An antibody Fv fitted step by step to a putative pterin-4-alpha-carbinolamine dehydratase

The target was a putative pterin-4-alpha-carbinolamine dehydratase, an enzyme family that helps regenerate the cofactor tetrahydrobiopterin. The binder was an antibody Fv; H: marks its heavy chain and L: its light chain, and residues are numbered sequentially along each chain.

Target sequence: MSGILAPEELTEALKRLPGWSGDGEGIERTAELPGFATAIAVVDRVAAIAEQLDHHPDIDIRWRTLTFRCSTHSAGGVTARDLDLAARIEEVLAGVS

Starting binder: VH: EVQLVQSGAEVKKPGASVKVSCKASGYTFTSKSISWVRQAPGQRLEWMGYIFPLLDSIKYNEKFTGRVTITRDTSASTAYMELSSLRSEDTAVYYCARRPQLDDDDLPDYSEYWGQGTLVTVSS VL: DIQMTQSPSSLSASVGDRVTITCRASQDVYKYLNWYQQKPGKAPKLLLYYADNLQSGVPSRFSGSGSGTDYTLTISSLQPEDFATYFCQQDISTRLTFGGGTKVEIK

Predicted structure:
């Protein structure tokens, strides 16, 4: 429904998002940061972005290792909104590495 | 020692195109987004678009989407902005900038850098 | 599009005066609000980031405050080199938007 990516579209999109994996139900990214303070700063920045986009990831914080999981639950799958959020998350992660 | 160095001033006629370059040095070019903004005489800064080179992720201000093209050459650490169908109101100083971003691995800090600006004058 | 409304558009002040400039966003920017100084013919210079953090090398007479939609730049004791245009900018969105600027002139 509302912009759910076809399997072929998602496969192509994931080629442009190195480090992201998943399927039509959800995509995820795990990253190890230089330290806990940096990991929390990343989470805070991503949270502000998610609020501005009105689209939020699941976030798992294990010390300095973060896992982001994105899906559009109202649509029942992965949409372009999840890809936009993933790209913004990558921009934040690249900035601190 | 981060630098963004832009191409020189240009004088153009209405209907022409201009392509401004922005060469980055002192950091890993692909790791930071570059935004393009302009400032017409006496006006506020206006965002035109940006590129995140790692993903080749490009966004445009829809005001310019039909006329602006942003590209990059990663091997030259250079971003480009091309504006077509120039009008007299496009006379402005065009800047590339790294937006303020997290940059520290232990105590996150912000850094930002601007190119020196490129004056584009559109006159008949 | 996040509209940035800045006030006043200009002001006249003397060396030593306290100057206050305000910036209002059309929606919450979650303190991702920066302040810049710009002198004629020069690229903008970052003064404050994340609403109230002083950029390295910027004198402590500059300070910022605010949250939500309302933000303030204060210069506690104006110096001769501070006569310039100041503007705010939100960076919560990839679509950056800028205030209209406040020109601070010598009285």
């Amino acid at each position: 429904m509302s912009g759910i990516l076809a399997p072929e579209e998602l496969t192509e999109a994931l080629k442009r998002l190195p480090g992201w994996s998943g399927d039509g139900e959800g995509i995820e990214r795990t990253a190890e940061l230089p330290g806990f303070a940096t990991a929390i700063a990343v989470v805070d920045r991503v949270a502000a972005i998610a609020e501005q986009l009105d689209h939020h990831p699941d976030i798992d914080i294990r010390w300095r290792t973060l896992t982001f999981r994105c899906s559009t639950h109202s649509a029942g799958g992965v949409t372009a909104r999840d890809l936009d959020l993933a790209a913004r998350i990558e921009e934040v992660l690249a900035g601190v590495s | 020692e981060v630098q963004l160095v832009q191409s020189g001033a240009e004088v153009k006629k209405p209907g022409a195109s201009v392509k401004v370059s922005c060469k980055a040095s002192g950091y890993t070019f692909t790791s930071k987004s570059i935004s393009w903004v302009r400032q017409a005489p006496g006006q506020r800064l206006e965002w035109m678009g940006y590129i995140f080179p790692l993903l080749d992720s490009i966004k445009y201000n829809e005001k310019f989407t039909g006329r602006v093209t942003i590209t990059r050459d990663t091997s030259a650490s250079t971003a480009y902005m091309e504006l077509s169908s120039l009008r007299s109101e496009d006379t402005a100083v065009y800047y590339c900038a790294r937006r303020p971003q997290l940059d520290d691995d232990d105590l996150p800090d912000y850094s930002e850098y601007w190119g020196q600006g490129t004056l584009v004058t559109v006159s008949s | 599009d996040i509209q940035m409304t800045q006030s006043p558009s200009s002001l006249s002040a003397s060396v030593g005066d306290r100057v206050t400039i305000t910036c209002r966003a059309s929606q919450d920017v979650y303190k991702y609000l920066n302040w810049y100084q710009q002198k004629p013919g020069k690229a903008p210079k970052l003064l404050l980031y994340y609403a109230d953090n002083l950029q390295s090398g910027v004198p402590s007479r500059f300070s910022g405050s605010g949250s939500g939609t309302d933000y303030t730049l204060t210069i506690s004791s104006l110096q001769p080199e501070d006569f310039a245009t100041y503007f705010c900018q939100q960076d919560i969105s990839t679509r950056l938007t800028f205030g209209g600027g406040t020109k601070v002139e010598i009285k």

The structures and the binding outcomes described here were all computed, not measured. In the starting model the binder sat across two stretches of target helix, roughly Ala37 to Gln52 and Asp84 to Gly95, and their neighboring loops. From the heavy chain, H:Ser33 hydrogen-bonded to the target's Glu91, H:Phe52 lay against Glu90, Glu91 and Ala94, and H:Leu55 covered Ala87 and Glu90. H:Leu102 met Ala41 and Val96, while H:Arg99 sat near two target residues of the same charge, Arg45 and Arg88. From the light chain, L:Tyr30 packed against Glu51, L:Tyr32 against Arg45 and Ala48, and L:Ile92 against Ala48, Ile49 and Gln52.

Step 1 made two mutations in the third heavy-chain loop, H:Leu102Val and H:Asp104Val. The pair ranked higher than the start and became the running best. H:Val102 kept Ala41 and Val96 and added the target's Arg45. H:Asp104 had only grazed Thr38, whereas H:Val104 packed on Ala41. Swapping a charge for a nonpolar side chain beside an alanine plausibly helped, though the two mutations were not separated.

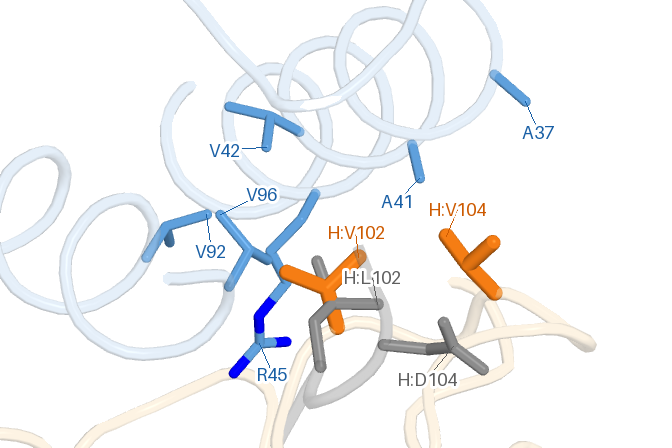
H:Leu102Val and H:Asp104Val near the target's Ala41, Arg45 and Val96, with old side chains gray, new ones orange and target residues blue. In every panel, a dashed line is a polar contact in that particular model; a bond that most other predictions lack is treated as absent in the text.

Step 2 paired H:Arg99Asn with L:Ser93Ala. Together they were expected to hurt binding badly, and the running best stayed. H:Arg99 had faced the target's Arg45 and Arg88, and L:Ser93 had lightly touched Gln52 and Arg88. The variant's interface could not be modelled with confidence. Removing a like charge might have been expected to help, so the contacts do not explain this loss.

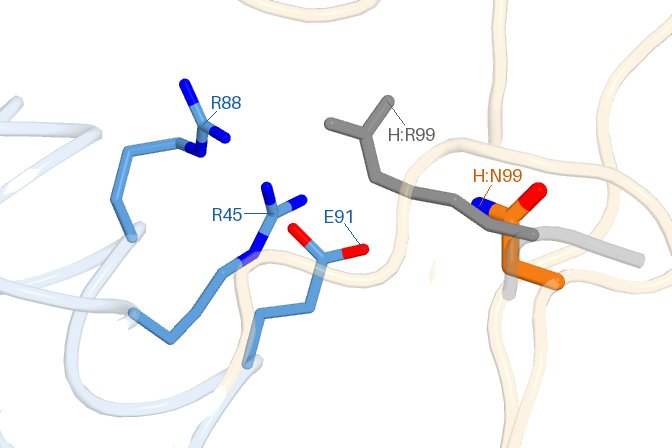
H:Arg99Asn, laid onto the earlier design's pose, near the target's Arg45, Arg88 and Glu91.

Step 3 placed two methionines side by side in the third light-chain loop, L:Ile92Met and L:Ser93Met. This was a large predicted loss, so neither was kept. L:Ile92 had packed on the target's Ala48, Ile49 and Gln52, with its backbone hydrogen-bonded to Arg88; L:Ser93 had made only slight contact. No reliable placement emerged for the new pair. Methionine's longer, more flexible chain may suit this surface less well than a compact one.

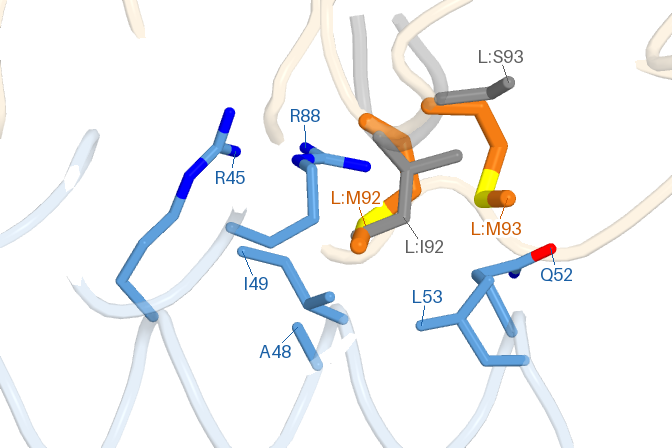
L:Ile92Met and L:Ser93Met near the target's Ala48, Ile49, Gln52 and Arg88.

Step 4 combined H:Val104Ile with L:Tyr30His, in the first light-chain loop. The combination ranked far lower than the running best and was dropped. H:Val104 had packed on the target's Ala41, and L:Tyr30 on Ala48 and Glu51. The new contacts could not be trusted. Histidine's smaller, more polar ring may cover Ala48 less well, but either mutation could be responsible.

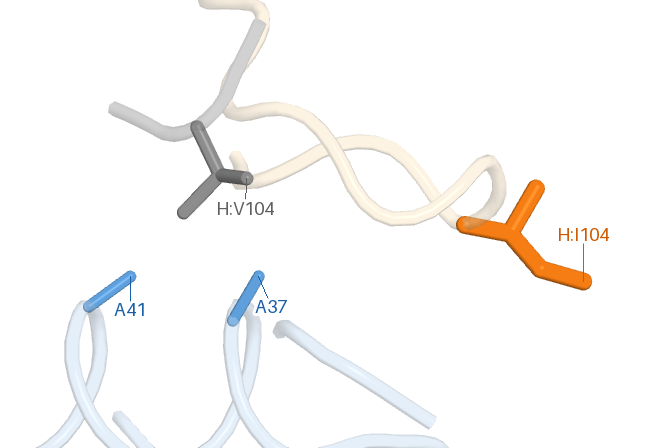
H:Val104Ile, laid onto the earlier design's pose, near the target's Ala37 and Ala41.

Step 5 changed three loops at once: H:Ser31Val, H:Tyr50Pro and L:Tyr32Arg. The set was predicted to be very harmful, leaving the running best in place. H:Tyr50 had hydrogen-bonded to and packed on the target's Glu91, L:Tyr32 had packed on Arg45 and Ala48, and H:Ser31 had touched Ala94 and Gly95 only lightly. The model gave no dependable interface. One likely problem is that L:Tyr32Arg put a positive charge where the target already has Arg45.

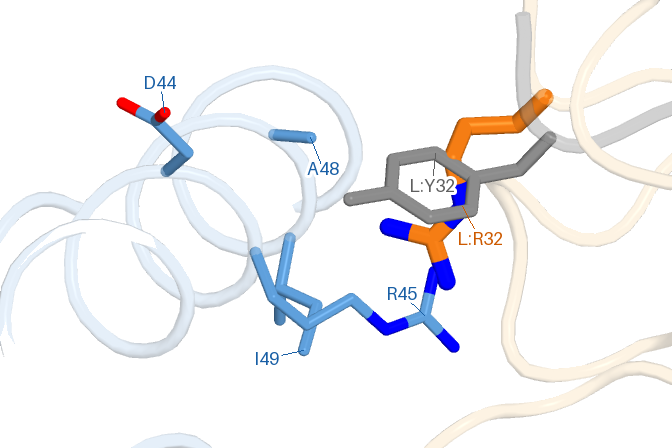
L:Tyr32Arg, laid onto the earlier design's pose, near the target's Asp44, Arg45, Ala48 and Ile49.

Step 6 tested H:Leu54Ile, in the second heavy-chain loop, with L:Tyr30Lys. A large loss was predicted here too, and the running best did not change. H:Leu54 had brushed the target's Ala94, while L:Tyr30 had packed on Ala48 and Glu51. Lysine could in principle attract Glu51, yet it lacks the aromatic ring, which may matter more. The mutant complex was too uncertain to show what replaced those contacts.

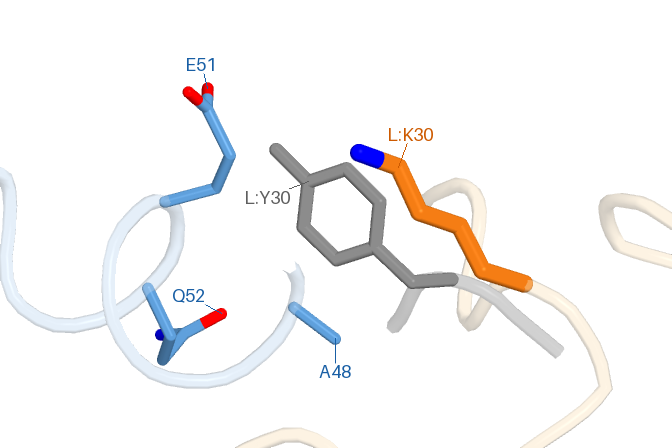
L:Tyr30Lys near the target's Ala48, Glu51 and Gln52.

Step 7 introduced two acidic residues, H:Phe52Asp and H:Arg99Glu. They were expected to hurt severely and were not carried forward. H:Phe52 had lain on the target's Glu90, Glu91 and Ala94; an aspartate there would bring negative charge toward two glutamates, a plausible source of repulsion. H:Arg99Glu, by contrast, put an opposite charge near Arg45 and Arg88, which did not rescue the pair. No pose was credible enough to assign the blame.

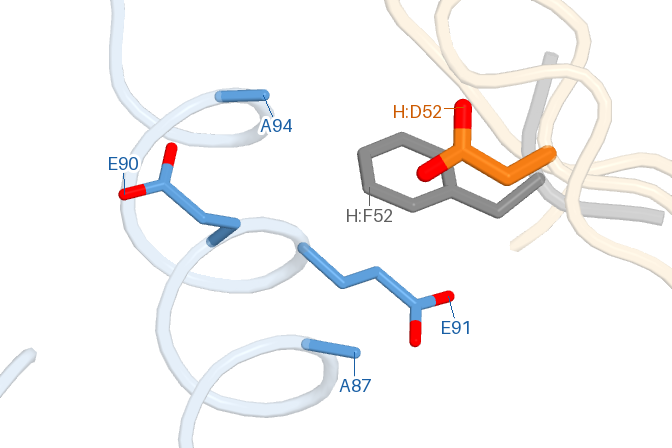
H:Phe52Asp, laid onto the earlier design's pose, near the target's Ala87, Glu90, Glu91 and Ala94.

Step 8 made H:Phe52Leu, H:Leu55Ile and H:Leu107Arg. The trio ranked far below the running best. This time the contacts could be read. H:Leu52 had let go of Glu90, Glu91 and Ala94 and only skimmed Ala87; H:Ile55 had traded Glu90 for the target's Arg16 and Leu17; H:Arg107 found no lasting partner. H:Tyr50 lost both its contacts with Glu91, while H:Leu54 gained Pro18. Leucine is smaller than phenylalanine and not aromatic, which may have loosened this side, but the three mutations came together.

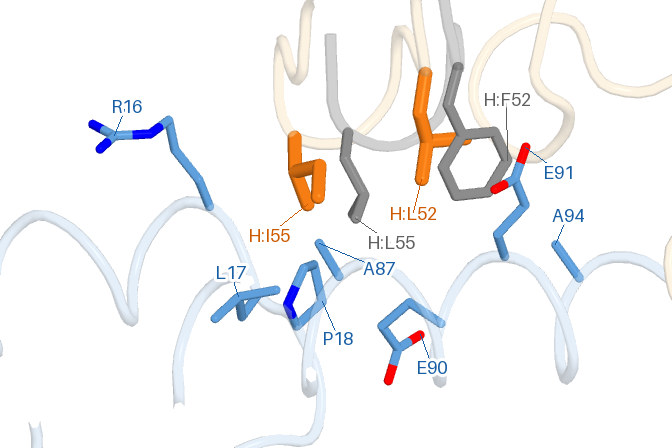
H:Phe52Leu and H:Leu55Ile near the target's Arg16, Leu17, Ala87, Glu90, Glu91 and Ala94.

Step 9 brought together H:Ser33Ala, H:Arg99Lys and L:Tyr30His. Binding was predicted to suffer greatly, and the running best held. H:Ser33 had hydrogen-bonded to the target's Glu91, which an alanine side chain cannot do. H:Arg99Lys kept the positive charge, so charge alone does not account for the result at that position. The resulting interface was not modelled reliably.

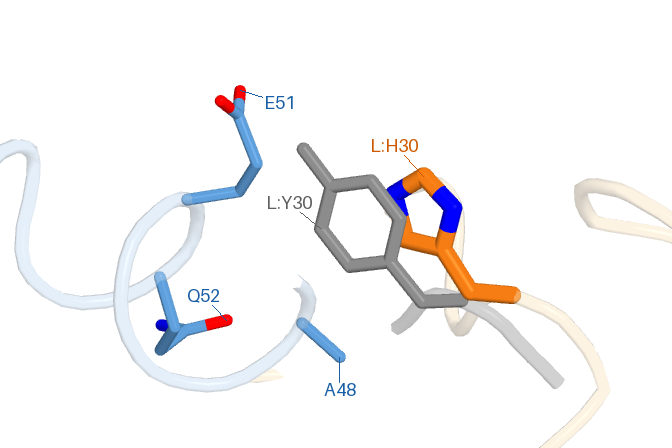
L:Tyr30His near the target's Ala48, Glu51 and Gln52.

Step 10 joined H:Ser57Arg, in the second heavy-chain loop, with L:Ile92Leu. It was a predicted gain, and both mutations entered the running best. H:Ser57 had no steady partner; H:Arg57 formed a salt bridge with the target's Asp84 and packed on Ala87. L:Leu92 kept Ala48, Gln52 and the backbone hydrogen bond to Arg88, but gave up Ile49. The new pairing of opposite charges is a plausible reason for the gain, though L:Ile92Leu may have contributed.

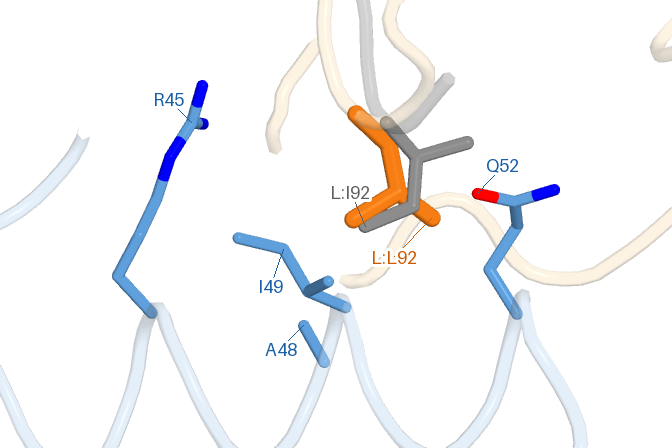
L:Ile92Leu near the target's Arg45, Ala48, Ile49 and Gln52.

Step 11 made H:Ser31Asn and H:Tyr110Leu. The two ranked higher than the running best and replaced it. H:Asn31 now packed on the target's Ala94, which H:Ser31 had scarcely reached; the larger side chain may account for that. H:110 had no steady target contact before or after. Elsewhere H:Val102 lost Ala41 and Val92, so the contacts explain the improvement only in part.

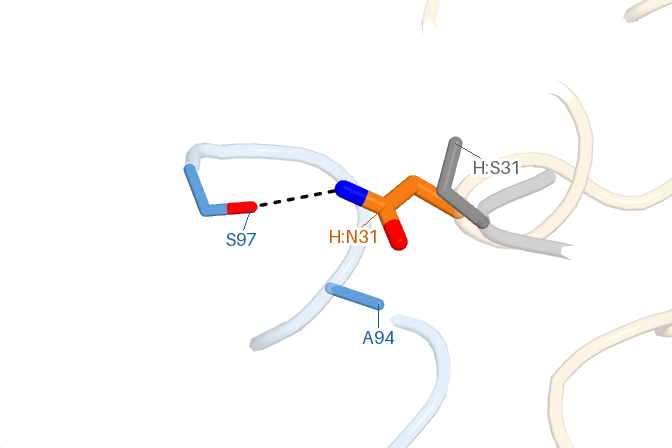
H:Ser31Asn near the target's Ala94 and Ser97.

Step 12 exchanged residue types in two heavy-chain loops, H:Tyr50Arg and H:Arg99Tyr. The outcome was a severe predicted loss, and the running best stood. H:Tyr50 had hydrogen-bonded to and packed on the target's Glu91. Arginine there could have attracted that acid, so charge matching was evidently not enough to save the pair. H:Arg99 had been near Arg45. With no trustworthy model of the mutant, the cause stays open.

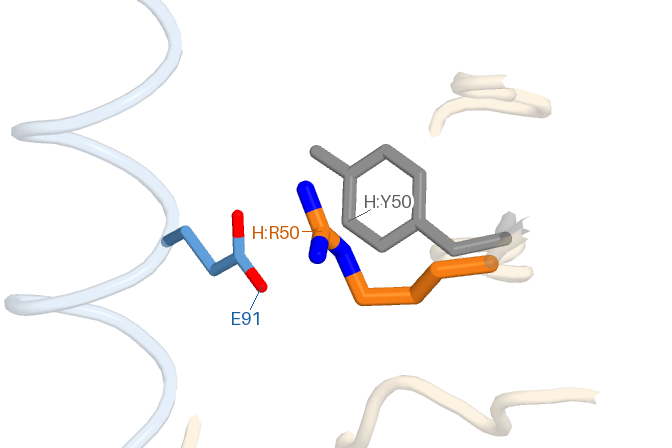
H:Tyr50Arg, laid onto the earlier design's pose, near the target's Glu91.

Step 13 stayed in the third heavy-chain loop with H:Arg99Gln and H:Val104Asp. It was predicted to be strongly harmful and was set aside. H:Val104 was by now only grazing the target's Thr38, and H:Arg99 still sat near Arg45. H:Val104Asp restored the starting residue, a charged side chain in a largely nonpolar neighborhood, which may have cost something. The new arrangement could not be resolved.

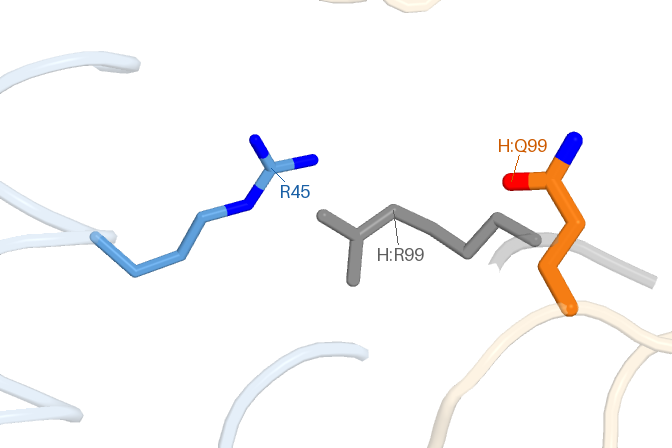
H:Arg99Gln, laid onto the earlier design's pose, near the target's Arg45.

Step 14 set H:Leu55Gln beside H:Asp105Tyr. The pair ranked far lower, and the running best was retained. H:Gln55 still packed on the target's Ala87 and its side chain hydrogen-bonded to the backbone there, but contact with Glu90 was gone. H:Tyr105 packed on and hydrogen-bonded to Thr38. Meanwhile H:Asn31 lost Ala94, H:Ser33 lost its hydrogen bond to Glu91, and H:Phe52 lost Glu90. The new contacts at Ala87 and Thr38 apparently did not repay these wider losses.

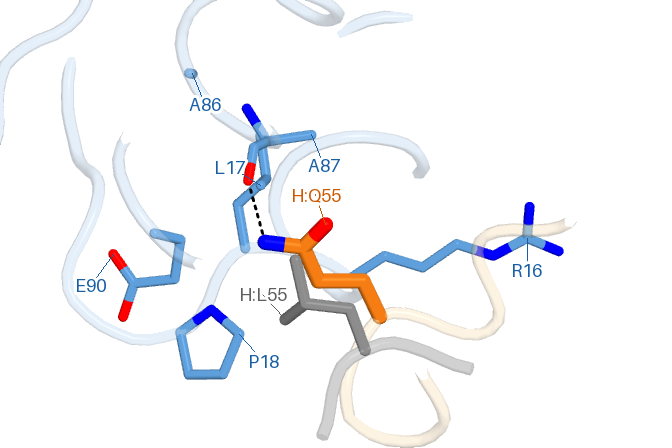
H:Leu55Gln near the target's Arg16, Leu17, Ala87 and Glu90.

Step 15 made H:Tyr50Phe, H:Leu54Phe and L:Thr94Ile. The set was expected to be very damaging, and none was adopted. H:Phe50 still packed on the target's Glu91 but, lacking a hydroxyl, could not keep the hydrogen bond. H:Ser33 lost its bond to Glu91 as well. There were gains: H:Phe54 met Pro18, L:Ile94 packed on Arg88, and H:Arg57 formed a salt bridge with Glu91. Lost polar contacts at Glu91 may have outweighed them.

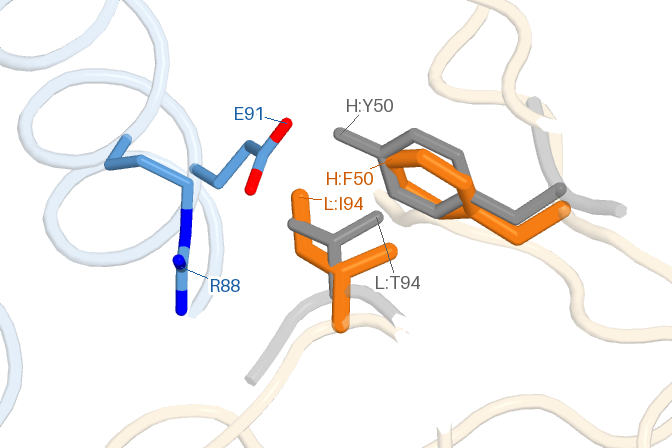
H:Tyr50Phe and L:Thr94Ile near the target's Arg88 and Glu91.

Step 16 combined H:Val104Pro, L:Gln55Asn and, once more, L:Thr94Ile. Binding was predicted to improve, and all three became part of the running best. H:Pro104 packed on the target's Ala37, Thr38 and Ala41, where H:Val104 had scarcely reached Thr38. L:Ile94 again packed on Arg88, while L:55 had no steady contact before or after. H:Gln101 gained a side-chain hydrogen bond to the backbone of Val92 and packed on Val96. Proline's nonpolar surface plausibly suits the alanines, though its share of the gain is unknown.

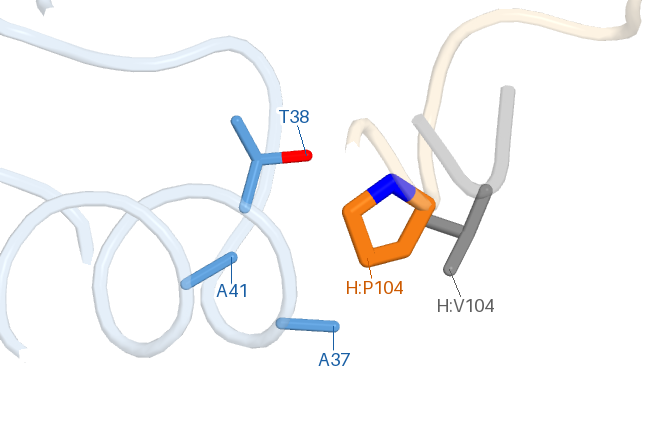
H:Val104Pro near the target's Ala37, Thr38 and Ala41.

Step 17 tried H:Gln101Gly with L:Leu92Ile. It ranked lower, plainly but not drastically, and the running best remained. H:Gln101 had hydrogen-bonded to the backbone of the target's Val92 and packed on Gly95 and Val96; glycine has no side chain to do either. L:Ile92 regained Ile49 while keeping its other contacts, so the loss more likely came from H:101, though the two were not tested apart.

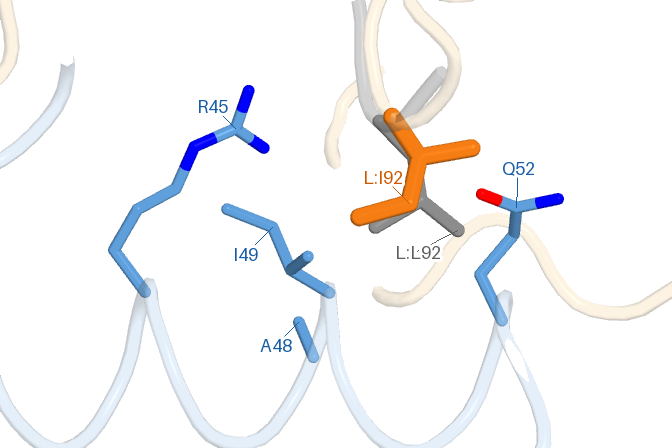
L:Leu92Ile near the target's Arg45, Ala48, Ile49 and Gln52.

The overall best was therefore the design from step 16, predicted to bind far better than the start. It carries H:Ser31Asn, H:Ser57Arg, H:Leu102Val, H:Asp104Pro, H:Tyr110Leu, L:Gln55Asn, L:Ile92Leu and L:Thr94Ile.

Final binder: VH: EVQLVQSGAEVKKPGASVKVSCKASGYTFTNKSISWVRQAPGQRLEWMGYIFPLLDRIKYNEKFTGRVTITRDTSASTAYMELSSLRSEDTAVYYCARRPQVDPDDLPDLSEYWGQGTLVTVSS VL: DIQMTQSPSSLSASVGDRVTITCRASQDVYKYLNWYQQKPGKAPKLLLYYADNLNSGVPSRFSGSGSGTDYTLTISSLQPEDFATYFCQQDLSIRLTFGGGTKVEIK

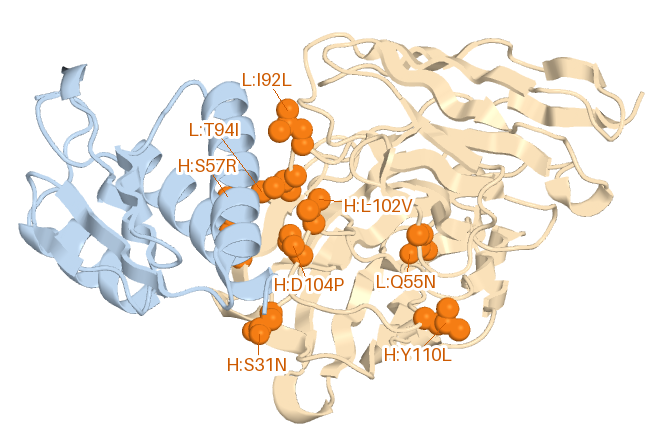
The whole final complex, with the target pale blue, the binder pale orange and the side chains that differ from the start shown as orange spheres.

Taken together, the predictions favor a binder that meets this target with both polar and nonpolar side chains. Around the target's Glu91, they favor keeping H:Ser33 and H:Tyr50 for hydrogen bonds and the aromatic H:Phe52 for packing; every set that altered one of them ranked far lower. H:Leu55 is best left covering Ala87 and Glu90, since isoleucine and glutamine both appeared in losing sets. An arginine at H:57 suits Asp84, and an asparagine at H:31 can reach Ala94.

Near Ala37, Thr38 and Ala41, position H:104 seems to want a compact nonpolar residue. Valine and then proline came with gains, aspartate with a loss; isoleucine also lost, but beside L:Tyr30His. H:Gln101 appears useful for its side-chain contacts with Val92, Gly95 and Val96. H:Arg99 is best kept: asparagine, glutamate, lysine, tyrosine and glutamine all came with large losses, for reasons its contacts do not reveal.

On the light chain, the predictions favor tyrosines at L:30 and L:32, against Ala48 and its neighbors, and leucine or isoleucine rather than methionine at L:92. L:Thr94Ile gained contact with Arg88 both times, but appeared in one losing set and one winning set, so its own value is unsettled. The things to avoid are acidic side chains facing Glu90 and Glu91, added positive charge beside Arg45, and loss of the aromatic rings. Most of these mutations were tested in company, so each lesson is a lead to check alone, not a settled rule.